# A nanobody against IprA, round by round

The starting design is a 121-residue nanobody (VHH) set against the IprA winged helix-turn-helix domain-containing protein of Pseudomonas chlororaphis.

Target sequence: MKCLLGYMSWKAHHVYKRWLNLCINDAYREVKYSIEWLIQLPEIIRRRFSLISFITYTTRVSRSHALSIVKALKTGGYLEMYDGHIIEILRPLPERY

Starting nanobody: EVQLVESGGGLVQAGGSLRLSCAASGRISDNYAMGWFRQAPGKERTFVARIRWDDGSTYYADSVKGRFTISRDNAKNTVYLQMNSLKPEDTAIYYCAAYERYSYRAADFYWGQGTQVTVSS

Predicted complex (target, then binder):
Amino acid sequence: MKCLLGYMSWKAHHVYKRWLNLCINDAYREVKYSIEWLIQLPEIIRRRFSLISFITYTTRVSRSHALSIVKALKTGGYLEMYDGHIIEILRPLPERY
Amino acid sequence: EVQLVESGGGLVQAGGSLRLSCAASGRISDNYAMGWFRQAPGKERTFVARIRWDDGSTYYADSVKGRFTISRDNAKNTVYLQMNSLKPEDTAIYYCAAYERYSYRAADFYWGQGTQVTVSS
Repeated sequence: MKCLLGYMSWKAHHVYKRWLNLCINDAYREVKYSIEWLIQLPEIIRRRFSLISFITYTTRVSRSHALSIVKALKTGGYLEMYDGHIIEILRPLPERY
Repeated sequence: EVQLVESGGGLVQAGGSLRLSCAASGRISDNYAMGWFRQAPGKERTFVARIRWDDGSTYYADSVKGRFTISRDNAKNTVYLQMNSLKPEDTAIYYCAAYERYSYRAADFYWGQGTQVTVSS
């Protein structure tokens, strides 16, 4: 019961976040909110998705554009990643690129 | 709430070493990380290193790997940054930070007042 209710709540949250991302007309902000969403999910779920796959699934941002933004965030010291997966947000993501 | 106090900054010649300390007030729970950031004049604060409180695992910015070492003393609620092979480019105000793991909002990050490190050529 708890596991099923938790899964359904998690799915509803996913749909809501996707709707918010579609209302945003700024690729960076779409990527930012997608990353912030992923970090809030349980670790077992975070391990299923590479960061790029999660961004392209939850936003309309192209894979190449998402790669560029993520690379910039890594270089700026905002993200710890391993093998394409997010490990931590090291510092709050900037409001704009 | 966590209060952080840095110490150990100063003036050093290029190639030299410094050790920074950051003491945290109160208990640091296992789900926290502590770390160091730095801000050069006219630039944004950038990540240097962090250490997780539960298992002591570390992570470093590429610019400091092999030269800086972060460590902790759980009994003293203190984190250290050993800085070796210092370069003039390392000149900055160094800030200690503490944050709960998986935090992403600015209000969830705690900062010290900073300590100046100046590396002369």

Residues are numbered sequentially along each chain, without an antibody numbering scheme. All structures and outcomes here come from computation, and no affinity has been measured.

The nanobody spans three neighbouring parts of the target. On the target's strands, E80 and E88 offer negative charge: binder R50 pairs with both, R52 and R101 pair with E88, and Y99 hydrogen-bonds to E88. Binder Y59 lies against target E80 and L90. On the helical side, binder Y102 meets target I39 and R46, while Y104 meets E36 and Q40. The target's L90–P92 loop rests against binder A106 and F109 and framework residues F37, R45 and F47.

Binder positions 50, 52 and 59 belong to CDR2, and positions 99 to 109 to CDR3. Every change is made in the binder, and each round is compared with the baseline, the best design up to that point.

## The acidic strands and the L90–P92 loop

Round 1 makes Y99R and F109Y, and predicted binding improves. At binder position 99, a neutral hydrogen bond to target E88 becomes a salt bridge. Y109 keeps a ring against target R91 and P92 and adds hydrogen bonding to the backbone of L90 and R91, which phenylalanine's side chain cannot offer. Either could explain the gain, and both enter the baseline.

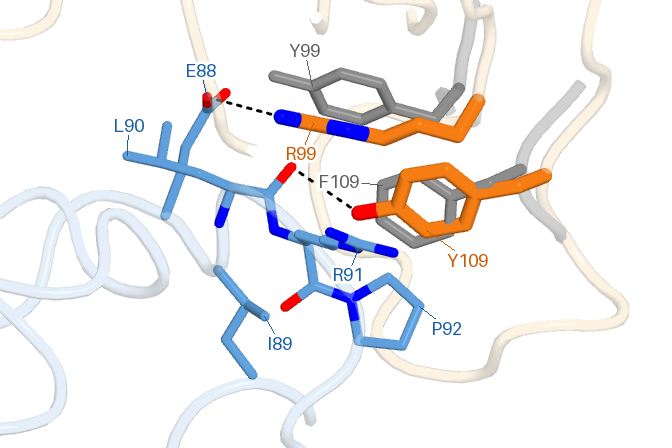
Y99R and F109Y beside target E88 and L90–P92, with old side chains in gray, new ones in orange and target residues in blue. Here and below, any dashes link polar atoms that lie close in one sampled model; the text goes by what most predictions agree on, which may be fewer bonds.

Round 2 tries Y59G and S103P: modelled binding goes down sharply. The variant has no reliable placement on the target, so we can reason only from the old contacts. Glycine removes the ring that covers target E80 and L90. S103 only grazes target I89, but proline could distort the CDR3 backbone between two contacting tyrosines. The baseline stays.

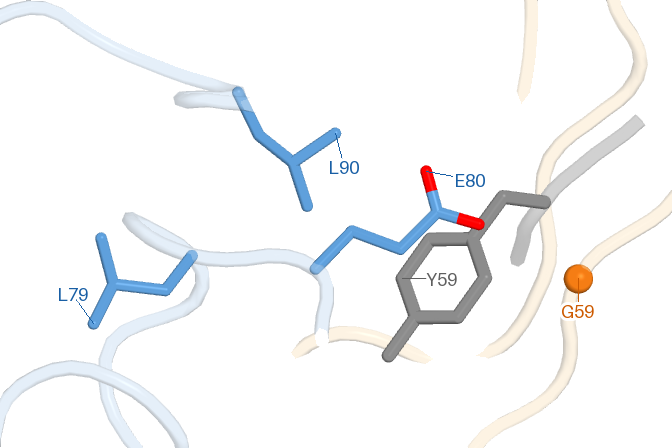
Y59G with target L79, E80 and L90.

## CDR3 along the helices and loop

In round 3, the R101N and Y104S variant is heavily impaired in predicted binding, and its position on the target is uncertain. In the baseline, R101 only brushes target E88, whereas Y104 lies across E36, I39 and Q40 and hydrogen-bonds to Q40. Serine keeps a hydroxyl but lacks the ring's reach and surface. That makes Y104S the likelier cause, though R101N also removes a charge near E88.

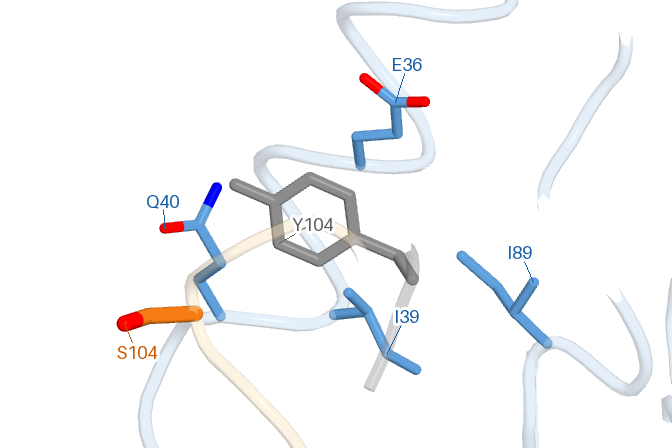
Y104S, laid onto the baseline's pose, near target E36, I39 and Q40.

Round 4 brings Y102R and Y109W, after which expected affinity is reduced. R102 gains a hydrogen bond to the backbone of target Q40, but gives up tyrosine's packing on I39 and R46 and puts a positive charge beside the positive R46. W109 still covers the L90–P92 loop, without the backbone hydrogen bonds. Binder Y104 also loses its bond to Q40. Repulsion and lost polar contacts plausibly share the blame, and neither change is kept.

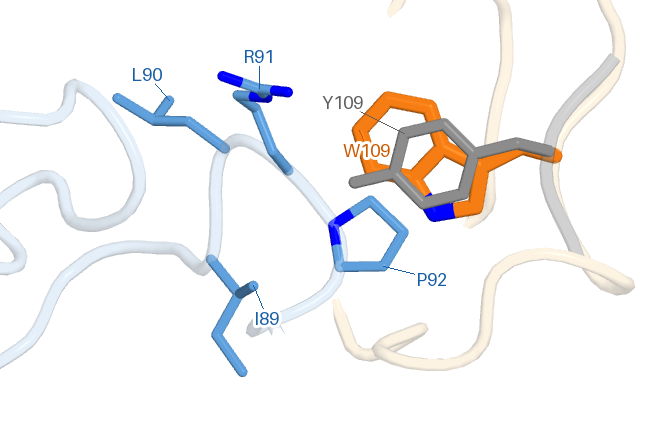
Y109W against target I89, L90, R91 and P92.

Bearing Y59L and Y104W in round 5, the binder is predicted to bind far less strongly. No trustworthy pose emerges. Leucine is hydrophobic but may not replace a flat ring over target E80 and L90. Tryptophan is aromatic but bulkier, and lacks the hydroxyl that tyrosine can offer target Q40. Staying within a broad chemical class is evidently not enough at one or both sites.

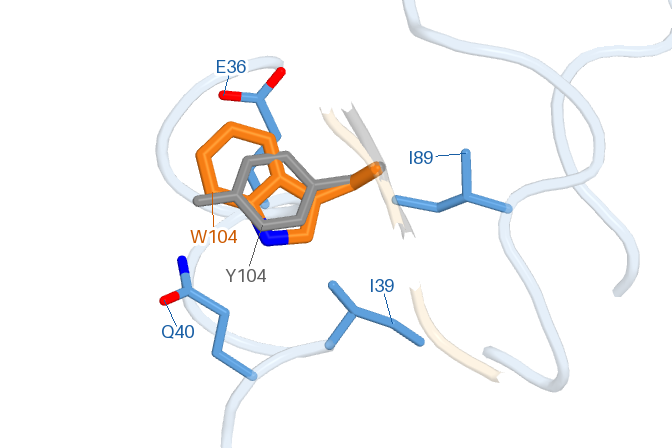
Y104W beside target E36, I39 and Q40.

## Around E88 and R46

Round 6 pairs R99W with S103A, and computed binding improves. W99 trades the salt bridge for a hydrogen bond to target E88 and adds packing on L90. A103, like the serine, hardly meets target I89. Elsewhere, binder Y109 loses its bonds to the L90 and R91 backbone, and R50 stops packing on E88 while staying paired with it. The new hydrophobic contact may outweigh these losses, although alanine could also help shape the loop. Both changes join the baseline.

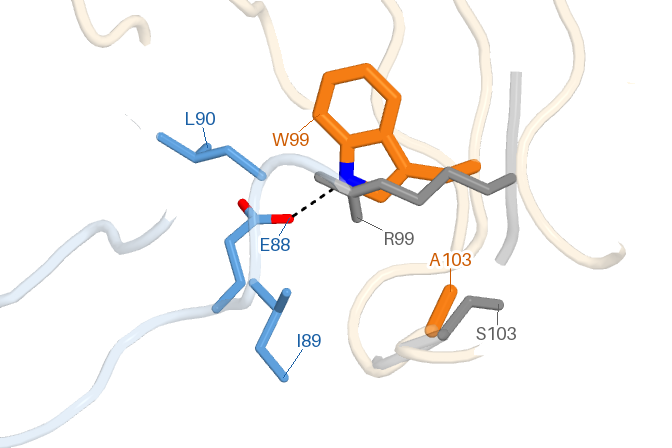
R99W and S103A near target E88, I89 and L90.

For round 7, with R52Y and Y102F, predicted binding drops steeply. Y52 offers target E88 a hydrogen bond in place of a salt bridge, and binder R50 loses its own salt bridge to E88. F102 still packs on target I39 and R46 and gains a backbone hydrogen bond to E88, but loses the bond that Y102 makes to R46 in this baseline. Weakened charge pairing is a reasonable suspect, though this round cannot separate the changes.

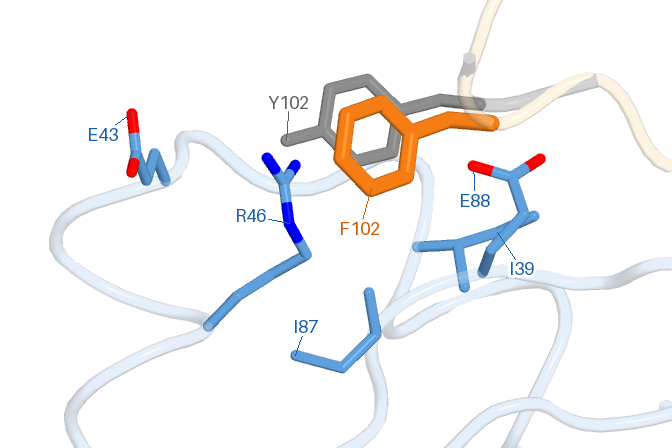
Y102F among target I39, R46, I87 and E88.

Round 8's W99Y, A106P and A107D variant is greatly impaired in modelled binding. Y99 still hydrogen-bonds to target E88, but packs on E88 instead of L90, and binder R50 regains packing on E88. P106 rests on target P92 as alanine does, and position 107 has no lasting target contact either way. These small shifts do not explain so large a fall; proline or the added negative charge may disturb CDR3 itself.

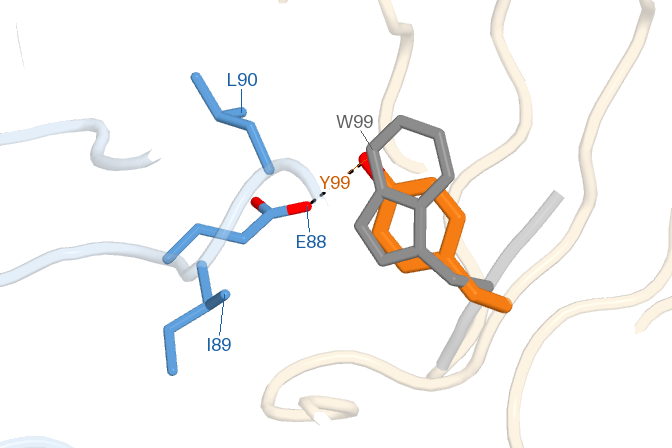
W99Y beside target E88, I89 and L90.

## The edges of the CDR3 contact

After R101G and R105S in round 9, expected affinity is much reduced, with no dependable pose. The old contacts say little about why, since R101 only skims target E88 and R105 only skims P92. Removing both arginines may weaken attraction to the acidic patch, and glycine may loosen the loop. A residue with little direct contact is not necessarily free to change.

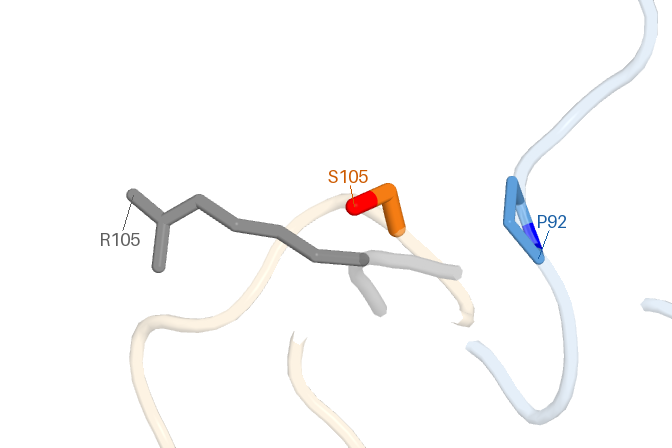
R105S near target P92.

With Y102W and A103L in round 10, the binder is predicted to hold the target far more weakly, and cannot be placed with confidence. Both changes add bulk. Y102 fits against target I39 and R46, and A103 sits at the fringe of I89, so the larger side chains may crowd the space between helix and strand. The baseline remains the round 6 design.

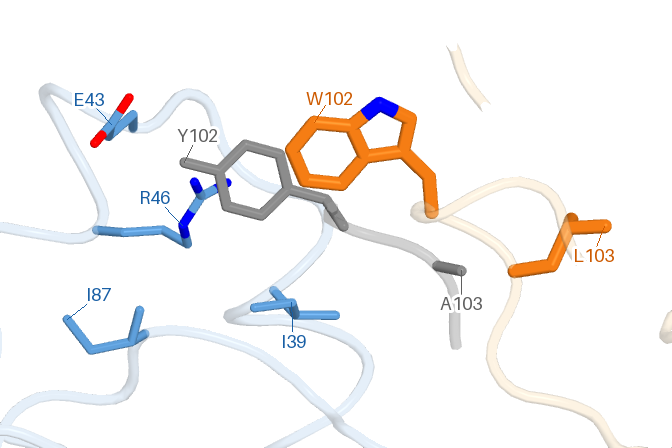
Y102W and A103L with target I39, E43, R46 and I87.

## CDR2 and its neighbours at the glutamates

Round 11 introduces R50S and Y59N, and predicted binding suffers badly. The model finds no convincing arrangement. Serine cannot reproduce R50's salt bridges to target E80 and E88, and asparagine offers little of Y59's surface to E80 and L90. Both of these binder contacts with E80 are altered at once, which probably leaves that side poorly anchored.

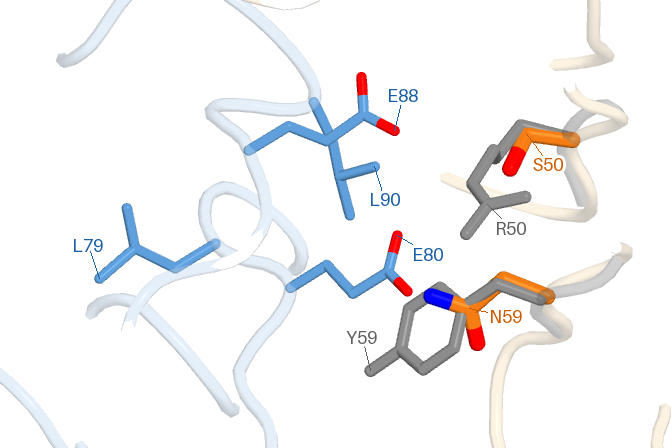
R50S and Y59N, laid onto the baseline's pose, near target E80, E88 and L90.

Round 12 combines A33P, R52D and R101F: computed binding goes down a long way, and the pose is unresolved. R52D replaces a salt-bridge partner of target E88 with a like charge, while R101F removes another positive charge nearby. A33, in CDR1, has no persistent target contact, but proline there could strain the fold. Charge reversal is the most obvious explanation, though it is not tested alone.

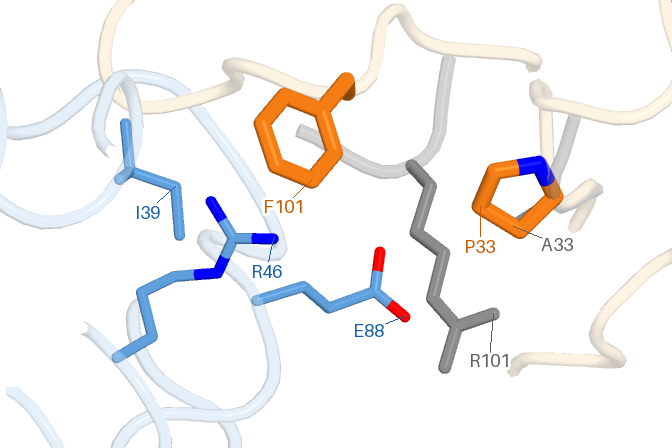
A33P and R101F, laid onto the baseline's pose, with target I39, R46 and E88.

## CDR3 across strand, helix and loop

Round 13 makes W99R, Y102F and R105K, and the variant is improved in predicted binding. R99 gives up packing on target L90 but both packs on E88 and forms a salt bridge with it, as binder R101 now does too. F102 keeps the contacts with target I39 and R46 without a hydrogen bond, and K105 stays marginal at P92. All three changes enter the baseline.

Stronger charge pairing probably contributes, but arginine is not simply superior to tryptophan, since round 6 gains with the reverse change in different company. The acceptance of F102 here also points toward R52Y as the trouble in round 7.

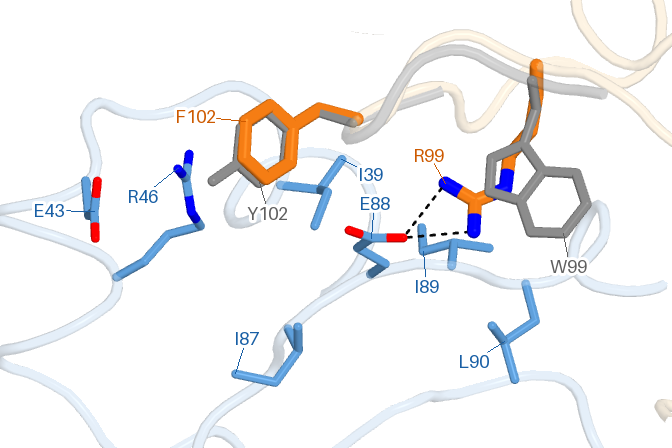
W99R and Y102F with target I39, R46, E88 and L90.

Following Y104T and Y109I in round 14, modelled affinity is greatly reduced. T104 reaches only target E36, losing I39 and Q40. I109 touches only P92, losing R91 and the hydrogen bond that Y109 makes to the I89 backbone in this baseline. Binder R101 also lets go of E88. R99 gains bonds to the target's I89 and L90 backbone, but these apparently cannot make up for the missing rings.

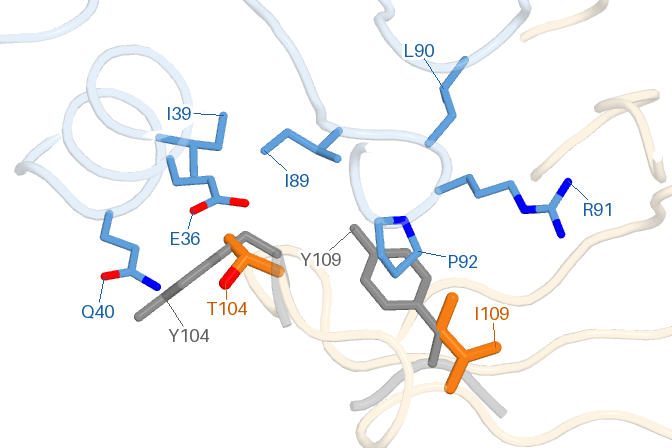
Y104T and Y109I with target E36, I39, Q40 and I89–P92.

Carrying R99Y and K105D in round 15, the binder is expected to bind much less strongly, and has no credible pose. R99Y removes a salt bridge to target E88, and K105D reverses a charge at the edge of P92. Tyrosine at 99 does sit on the target in the starting design, so the combined loss of positive charge may matter more than the ring itself.

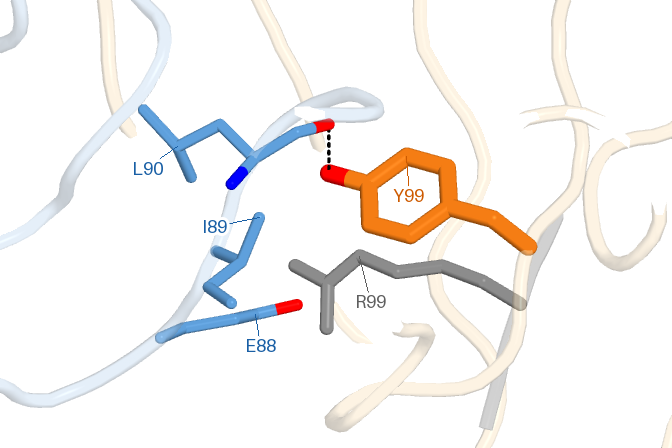
R99Y near target E88, I89 and L90.

Round 16 tests R99I and K105Q, and predicted binding suffers severely, again without a settled pose. Unlike arginine, tryptophan or tyrosine, isoleucine has no side-chain donor for target E88. Glutamine removes the charge at 105, where direct contact is slight. Losing a polar partner for E88 is a plausible cause, with the second change possibly adding to it.

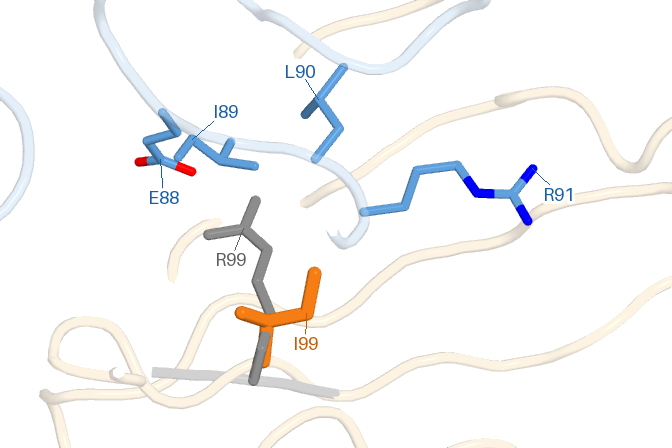
R99I, laid onto the baseline's pose, beside target E88–R91.

Round 17 makes A103M and Y104N, and computed binding falls sharply. No placement is reliable. Asparagine can hydrogen-bond, but is probably too small to span target E36, I39 and Q40 as tyrosine does. Methionine adds bulk near target I89, where only serine and alanine appear in any baseline.

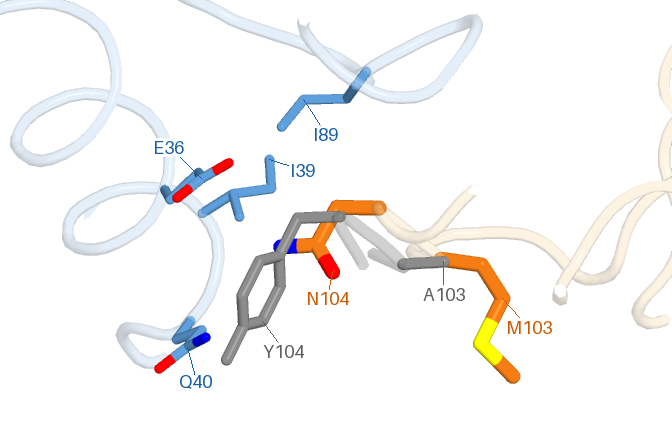
A103M and Y104N near target E36, I39, Q40 and I89.

## The whole interface

The best design is the one from round 13, carrying Y99R, Y102F, S103A, R105K and F109Y. Its predicted binding is far better than the starting design's, and its modelled interface is moderately confident.

Final nanobody: EVQLVESGGGLVQAGGSLRLSCAASGRISDNYAMGWFRQAPGKERTFVARIRWDDGSTYYADSVKGRFTISRDNAKNTVYLQMNSLKPEDTAIYYCAARERFAYKAADYYWGQGTQVTVSS

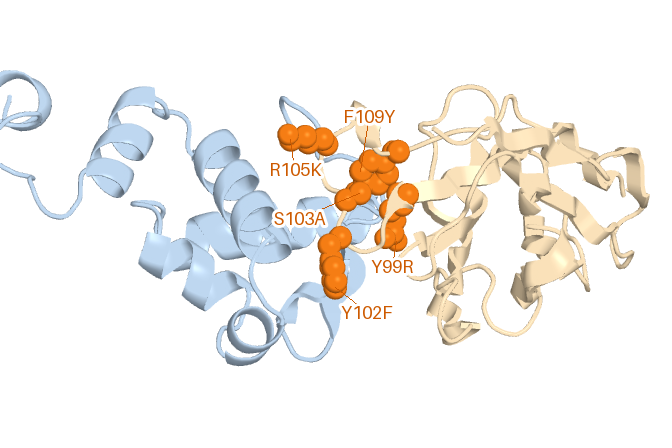
The final complex, with the target in pale blue, the binder in pale orange and side chains that differ from the start as orange spheres.

Because changes always come in groups, the preferences at individual positions are inferences. Above all, the predictions favor positive charge facing target E80 and E88, supplied by binder R50, R52, R99 and R101. Position 99 also accommodates tryptophan, which hydrogen-bonds to E88 while covering L90.

Around those charges, the predictions favor aromatic rings: tyrosine at binder 59 over target E80 and L90, phenylalanine or tyrosine at 102 against I39 and R46, tyrosine at 104 across E36, I39 and Q40, and tyrosine at 109 along the I89–P92 stretch. Binder F37, R45, F47 and A106 complete the contact with the target's loops. The favored designs also keep position 103 small and position 105 positive.

They disfavor stripping positive charge or adding acidic residues in CDR2 and CDR3, placing arginine beside target R46, and shrinking the contacting rings. Every variant with a new proline, a bulky residue at 103, or tryptophan at 102, 104 or 109 is also predicted to bind less well.